Mutating an antibody Fv against a DUF1508 domain-containing protein

The target is a DUF1508 domain-containing protein from an Actinomycetes bacterium, possibly a single domain of it. Its site spans helical surfaces, short stretches of strand and adjoining loops, mixing hydrophobic patches with charged side chains.

Target: MRILIDRDSNGHYRWRLVRRTPHGADVLARGVRGYPDERSCQDAAGLVGRASGEAMLIVQRSDGHWQWAISGPDGERLAESPAIFTDAAACGRALEDLRRASNGARTG

Starting Fv: VH: QVQLQQSGAELVKPGASVKLSCKASGYTSNGPFMYWVKQRPGQGLEWIGEILPVIDVTNFNEKFKSKATLTVDKSSSTAYMQLSSLTSEDSAVYYCTRWGRQRYWGQGTLVTVSA VL: DIQMTQSPASLSVSVGETVTITCRASENIYGWLAWYQQKQGKSPQLLVYAASKLADGVPSRFSGSGSGTQYSLKINSLQSEDFGSYYCQHSLGSPSTFGGGTKLEIK

Modelled complex:
């Protein structure tokens, strides 16, 4: 599990959470905010992998597709799924895959 | 308004199992986890475990992994907790709740384990 | 697992006093903290979420504060209806453990 940090066109830092595979890297999550410095961006990315049930949302979009999101404690959106899903169960499995990958849930 | 309605009190013998229910009325929840809490008489709150209603994915406090089984019936918006191999230590009120800013708790279900 | 240490375990206080209850987390919980009030024989009721945000309908005499590992609930001008038990809970991850509780008794 790795955090990749890039600068956007406004000079802000954005993050992606990736998992190494034999064929490259799967993007598991991405931040929806820009951060003013690299440290705050990295801190935010580190919290997403630890998200609890309070932070996790499964949202139906206006086009009828599904997307998961992760909120901060005050309701601010921190992350979203890199893909959209045709049904809520597929979306929920993708979110749980993120939890397992982030927490090393080898025992659970 | 919108409530978590829990099943009624249970009086059971040691060694038995019991299945408690928690029905969410008034909405289809595809949101956050639902979780269960134990409270023995005069004691504090213990987090048992949680279930994601969209799929039957569960996480448990290690203390309760062999005691509790969590399931959900999505069509009825009802979560269930089965407690197995009951002892007097399992006599408690059990609450269901869900995450959220309008964080509602069920009314609790009293389980009494008595010979 | 994140451990929550809540203090004091009990208080005996008079109406009109100001009370502070504290929770210490074993690691940084980044404001993922809630406070509950539980009256005898009732379900817990949410008072504070996100460390400092009051839940709907909660009187302004309640306030939450803190960050990192140290969090507090303050009750200004205690009223007779405020007696009961108080709990903190973190929600950073699973298990989302509770503090041990504080029993608030009116003198």
């Amino acid at each position: 599990m790795r955090i990749l940090i890039d600068r956007d066109s406004n000079g802000h830092y954005r993050w992606r959470l990736v998992r190494r595979t034999p064929h490259g890297a799967d993007v598991l999550a991405r931040g929806v905010r820009g951060y003013p410095d690299e440290r705050s961006c990295q801190d935010a990315a580190g919290l997403v992998g630890r998200a609890s049930g309070e932070a996790m949302l499964i949202v139906q979009r206006s086009d009828g597709h599904w997307q998961w999101a992760i909120s901060g404690p005050d309701g601010e959106r921190l992350a979203e799924s890199p893909a959209i899903f045709t049904d809520a169960a597929a979306c929920g499995r993708a979110l749980e895959d993120l939890r397992r990958a982030s927490n090393g849930a080898r025992t659970g | 308004q919108v409530q978590l309605q829990q099943s009624g009190a249970e009086l059971v013998k040691p060694g038995a199992s019991v299945k408690l229910s928690c029905k969410a009325s008034g909405y289809t929840s595809n949101g956050p986890f639902m979780y269960w809490v134990k409270q023995r008489p005069g004691q504090g709150l213990e987090w048992i475990g949680e279930i994601l209603p969209v799929i039957d994915v569960t996480n448990f406090n290690e203390k309760f992994k062999s005691k509790a089984t969590l399931t959900v019936d999505k069509s009825s918006s009802t979560a269930y907790m089965q407690l197995s191999s009951l002892t007097s230590e399992d006599s408690a009120v059990y609450y269901c709740t869900r995450w959220g800013r309008q964080r509602y708790w069920g009314q609790g279900t009293l389980v009494t384990v008595s010979a | 697992d994140i451990q929550m240490t809540q203090s004091p375990a009990s208080l005996s206080v008079s109406v009109g006093e100001t009370v502070t209850i504290t929770c210490r987390a074993s690691e940084n919980i980044y404001g993922w903290l809630a406070w509950y009030q539980q009256k005898q024989g009732k379900s817990p009721q949410l008072l504070v979420y996100a460390a400092s945000k009051l839940a709907d309908g909660v009187p302004s005499r309640f306030s939450g504060s803190g960050s990192g590992t140290q969090y507090s609930l303050k009750i200004n001008s205690l009223q007779s209806e405020d007696f009961g038990s108080y709990y903190c809970q973190h929600s950073l991850g699973s298990p989302s453990t509770f503090g041990g509780g504080t029993k608030l008794e009116i003198k």

Numbering is sequential along each chain and follows no antibody scheme. Binder residues are marked VH or VL, and unmarked residues belong to the target. All structures and binding outcomes here are computational estimates, and none has been measured. Each candidate is built on the template, the best design so far, and compared with it.

1. VL Y30R leaves predicted affinity about the same. In CDR-L1, arginine rests against L47 as tyrosine does, so its aliphatic stem may stand in for the ring. Elsewhere, VH V54 loses contact with A89. The starting Fv remains the template.

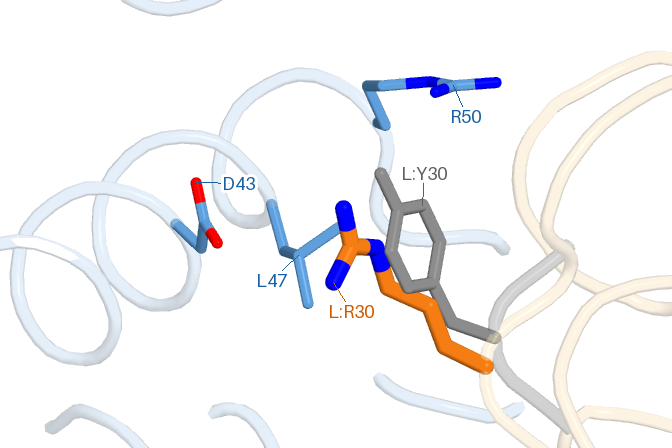
VL Y30R near D43, L47 and R50, with the old side chain gray, the new one orange and target residues blue. Throughout, dashed lines are the polar contacts of just the one model drawn; the text counts only contacts that most of the models share.

2. VH L52I + VL S96K ranks far lower and is dropped. The original side chains only graze I58 and S52, respectively. The mutant cannot be placed reliably on the target, so contacts do not explain the loss, and neither mutation can be singled out.

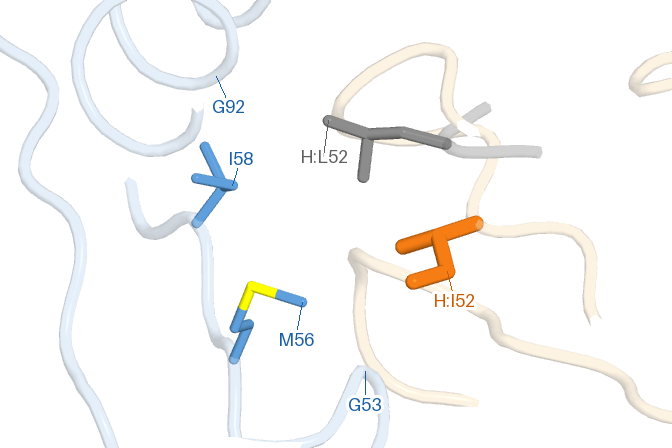
VH L52I with G53, M56, I58 and G92 of the target.

3. VH L52G + VH R101I ranks level with the template, which stays. Neither new residue keeps a steady contact, and the hydrogen bond from VH R101 in CDR-H3 to the D74 backbone disappears. VH E50 gains a bond to the G53 backbone, while VL W32 shifts from E54 and S71 toward A51 and L78. Gains and losses may cancel.

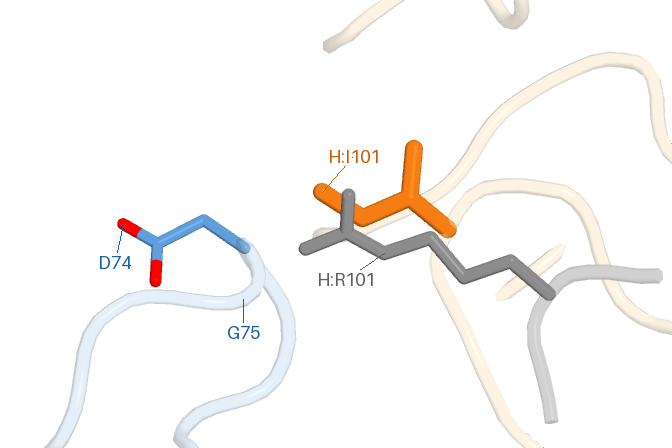
VH R101I beside target residues D74 and G75.

4. VH F33L + VL G31R brings no clear predicted change and is not kept. In CDR-H1, phenylalanine lies against G53, M56 and R99, whereas leucine reaches only M56. In CDR-L1, arginine replaces a glycine that skims P73, packing against that proline and forming a salt bridge with D74. The added charge pair may offset the lost packing.

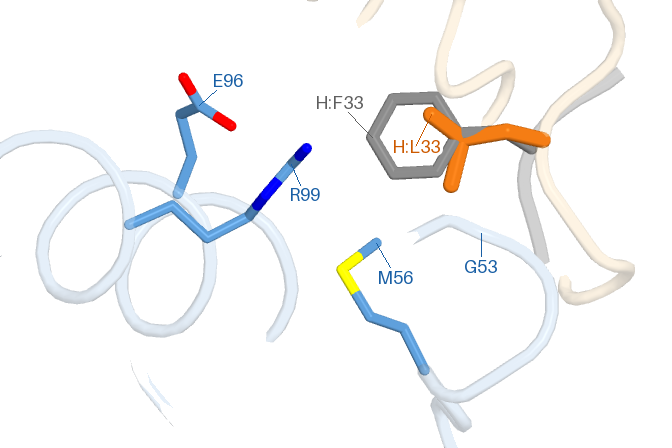
VH F33L among target residues G53, M56, E96 and R99.

5. VH F33L alone is disfavored by the calculation and set aside. Leucine now touches only G53, giving up M56 and R99. The broad aromatic ring appears to span this surface better, and the result suggests that VL G31R compensates in candidate 4.

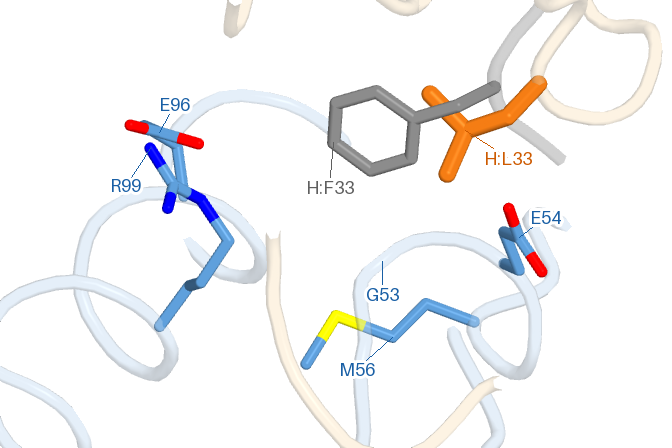
VH F33L with target residues G53, E54, M56, E96 and R99.

6. VL N28M + VL A50I gives a large predicted loss and is discarded. In the template, VL N28 brushes R50, and VL A50 in CDR-L2 sits against P73. A branched isoleucine could crowd that target loop, but with paired mutations and no dependable model of the complex, this is conjecture.

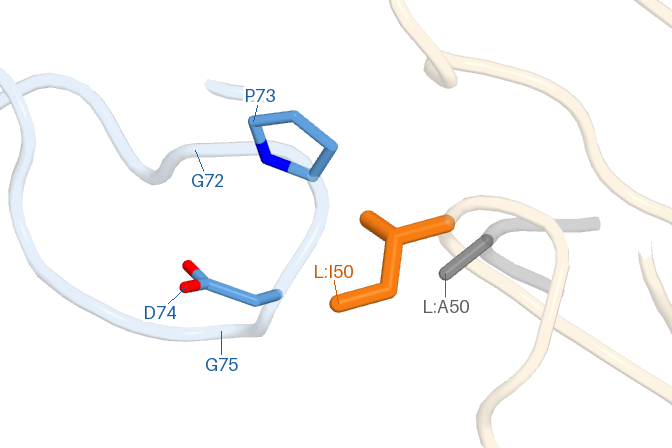
VL A50I beside the target loop of G72, P73, D74 and G75.

7. With VH F33K, predicted affinity falls. Lysine forms a salt bridge with E96 but abandons the ring's contacts with G53, M56 and R99. As with leucine, lost packing is the likely cost, and the new charge pair does not seem to repay it. Phenylalanine stays.

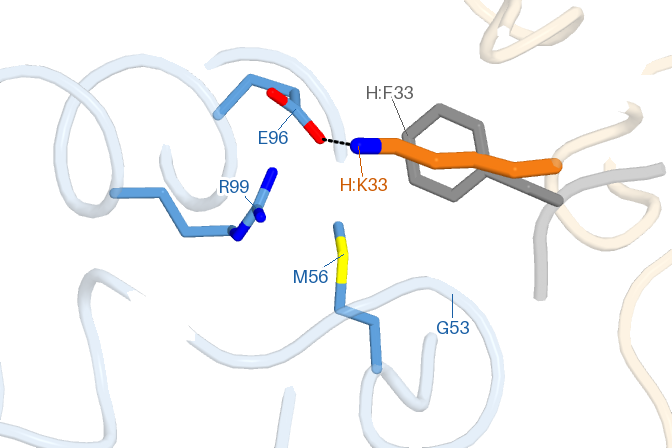
VH F33K near G53, M56, E96 and R99 of the target.

8. VH D56G + VL S94L ranks higher and becomes the template. VH position 56 in CDR-H2 has no steady contact before or after, and the new leucine in CDR-L3 only grazes R99, where serine has no stable partner. Elsewhere, VH Y35 meets E54, VL Y30 meets P73, and VL W32 trades E54 and A55 for L47. The benefit may come from a resettled interface, since direct contacts explain little, and neither mutation is isolated.

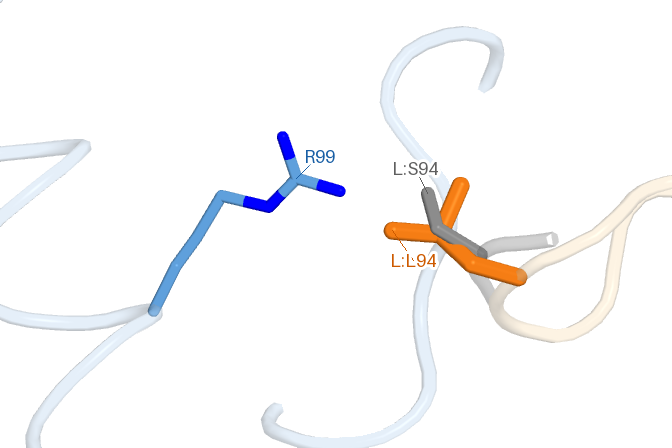
VL S94L and target residue R99.

9. VH L52H + VL W32V is predicted to destabilize the complex severely and is rejected. Histidine touches I58 in place of leucine's contact with G92. The CDR-L1 tryptophan covers L47, A51, G72 and P73 and hydrogen-bonds to the G72 backbone, while valine retains only P73. VH I55 also leaves A89 and R93. Losing the large indole is a plausible cause, though the histidine may contribute.

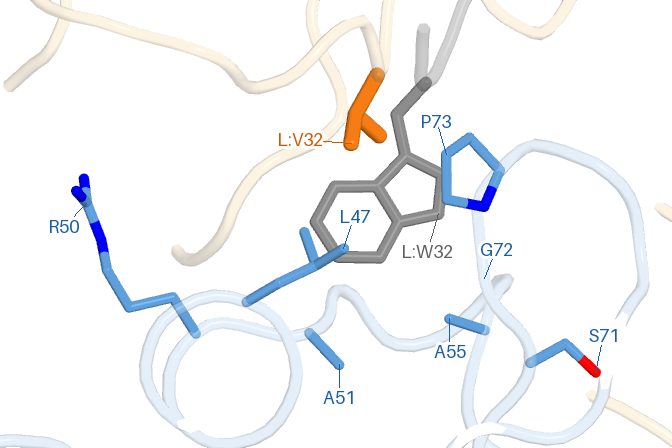
VL W32V with target residues including L47, A51, G72 and P73.

10. VH V54I + VL G31N leaves the ranking essentially unchanged, and the template stands. Isoleucine in CDR-H2 lies on A88 and A89 just as valine does, and asparagine skims P73 just as glycine does. The added atoms find no new partners, which fits the neutral result.

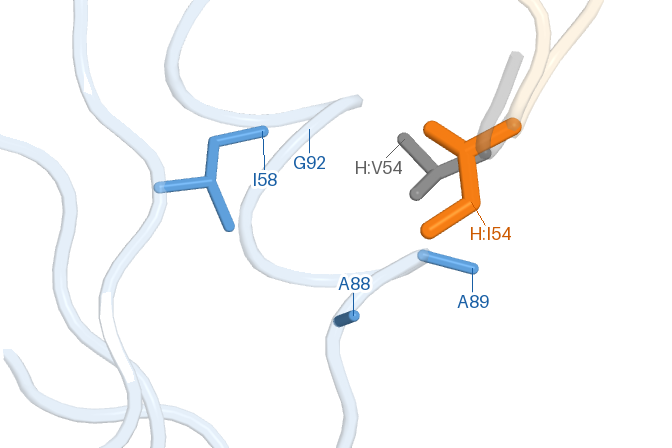
VH V54I near target residues I58, A88, A89 and G92.

11. The calculation favors VH V57S + VL G31N, and both mutations enter the template. Serine in CDR-H2 keeps valine's contact with E96, and VL position 31 still only brushes P73. VH F33 picks up R99, while VL W32 moves from L47 and A51 to A55 and S71. A small polar side chain may suit the charged E96 better than valine. Candidate 10, which shares VL G31N, also points toward the serine, although neither mutation is tested alone.

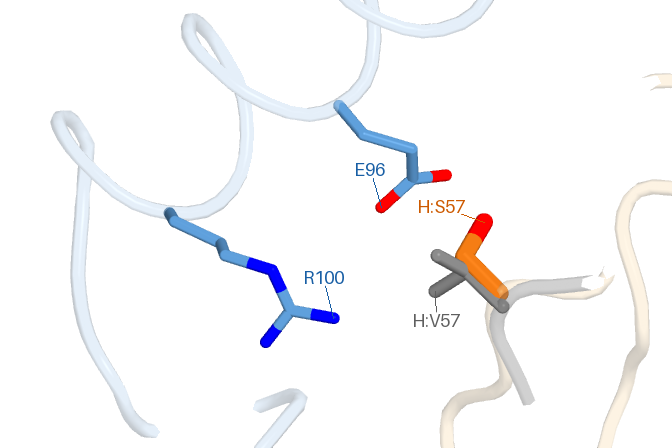
VH V57S beside E96 and R100 of the target.

12. VH E50F + VL L94I lowers predicted affinity and is not carried forward. In CDR-H2, phenylalanine touches G53 but forfeits glutamate's salt bridge with R99, and VH F33 loses R99 too. VL L94 lies against S52 and R106 in the template, whereas isoleucine scarcely reaches S52. Either loss could matter.

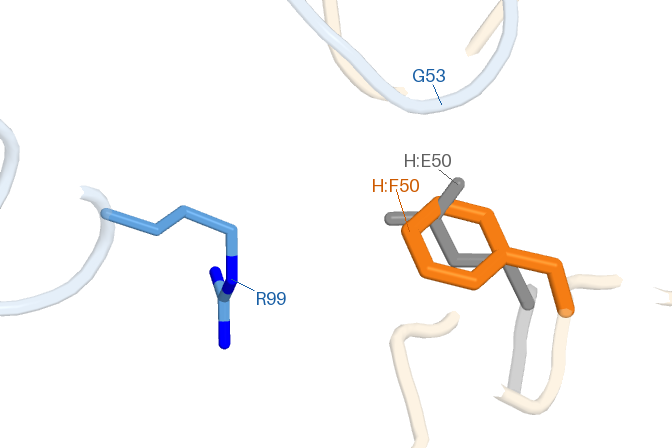
VH E50F with target residues G53 and R99.

13. VL L92F is neutral in the calculation, so leucine stays. The larger CDR-L3 side chain keeps R50 and extends to L47, and the VH T58 backbone gains a hydrogen bond to R100. The contacts do not reveal why these additions bring no predicted gain.

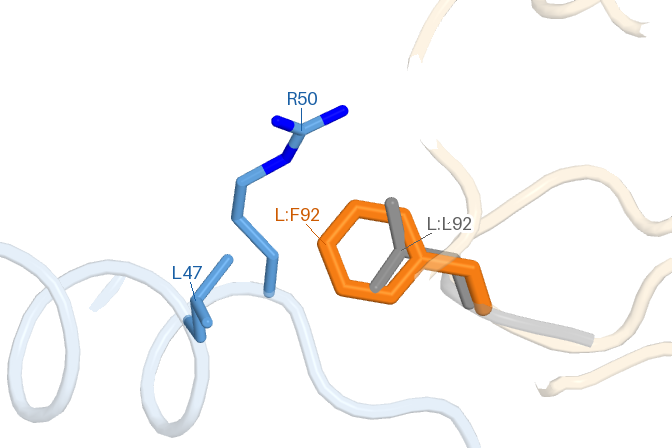
VL L92F near L47 and R50 of the target.

14. VH E50Y ranks lower, leaving the template as it is. Tyrosine hydrogen-bonds to E96 and R99 and leans on R99, but the salt bridge is gone, and VH F33 again loses R99. Together with candidate 12, this suggests that a compact, negatively charged side chain suits the target arginine better than a neutral ring.

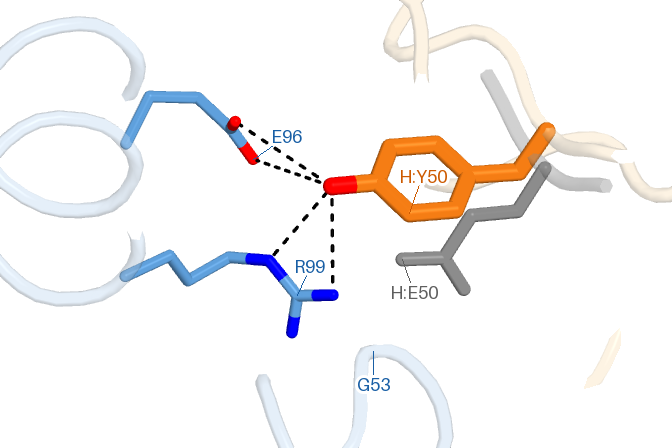
VH E50Y among target residues G53, E96 and R99.

15. VH G31R is predicted to stabilize the complex and is kept. Where the CDR-H1 glycine has no steady contact, arginine hydrogen-bonds to the E54 backbone and lies against L57. Neighboring VH N30 gains a backbone-to-backbone bond with I58 and contact with V59, and VH E50 bonds to the G53 backbone. This closer fit along the target strand apparently outweighs losses elsewhere, including VH W99 packing and a VL S91 hydrogen bond at E54.

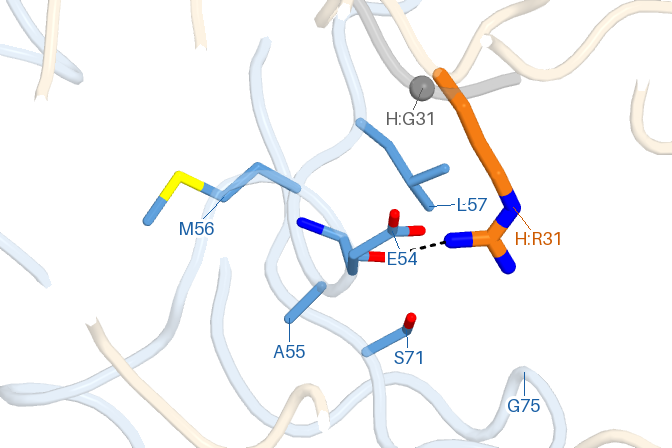
VH G31R with target residues including E54, A55, M56 and L57.

Candidate 15 is the best design overall and ranks far higher than the start. It carries VH G31R + VH D56G + VH V57S + VL G31N + VL S94L.

Final Fv: VH: QVQLQQSGAELVKPGASVKLSCKASGYTSNRPFMYWVKQRPGQGLEWIGEILPVIGSTNFNEKFKSKATLTVDKSSSTAYMQLSSLTSEDSAVYYCTRWGRQRYWGQGTLVTVSA VL: DIQMTQSPASLSVSVGETVTITCRASENIYNWLAWYQQKQGKSPQLLVYAASKLADGVPSRFSGSGSGTQYSLKINSLQSEDFGSYYCQHSLGLPSTFGGGTKLEIK

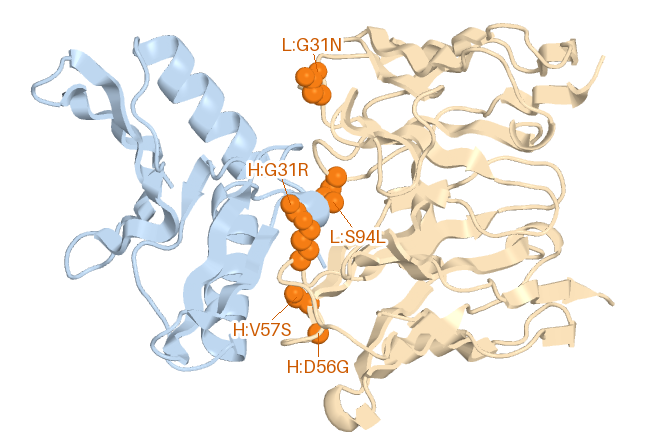
The final complex, with the target pale blue, the binder pale orange and side chains that differ from the start as orange spheres.

The predictions favor a binder that surrounds the target segment from S52 to V59 with aromatic packing and backbone hydrogen bonds. The best-supported choices are phenylalanine at VH 33 over G53 and M56, glutamate at VH 50 opposite R99, and arginine at VH 31 reaching the E54 backbone and L57. Paired mutations give less certain support for tryptophan at VL 32 and a small residue at VL 50 against the P73 loop. The same caution applies to VH G56 with VL L94, and to VH S57 with VL N31.

In the final model, hydrophobic VH L52, VH V54 and VH I55 cover the helix around A89 and G92. Salt bridges from VH R103 to E54 and from VL E27 to R50 also persist, though no candidate tests them.

The calculation disfavors replacing the VH 33 ring with leucine or lysine, or the VH 50 acid with an aromatic residue, even when new polar contacts form. The combinations to avoid most are VH L52I + VL S96K, VL N28M + VL A50I, and VH L52H + VL W32V, which give the largest predicted losses.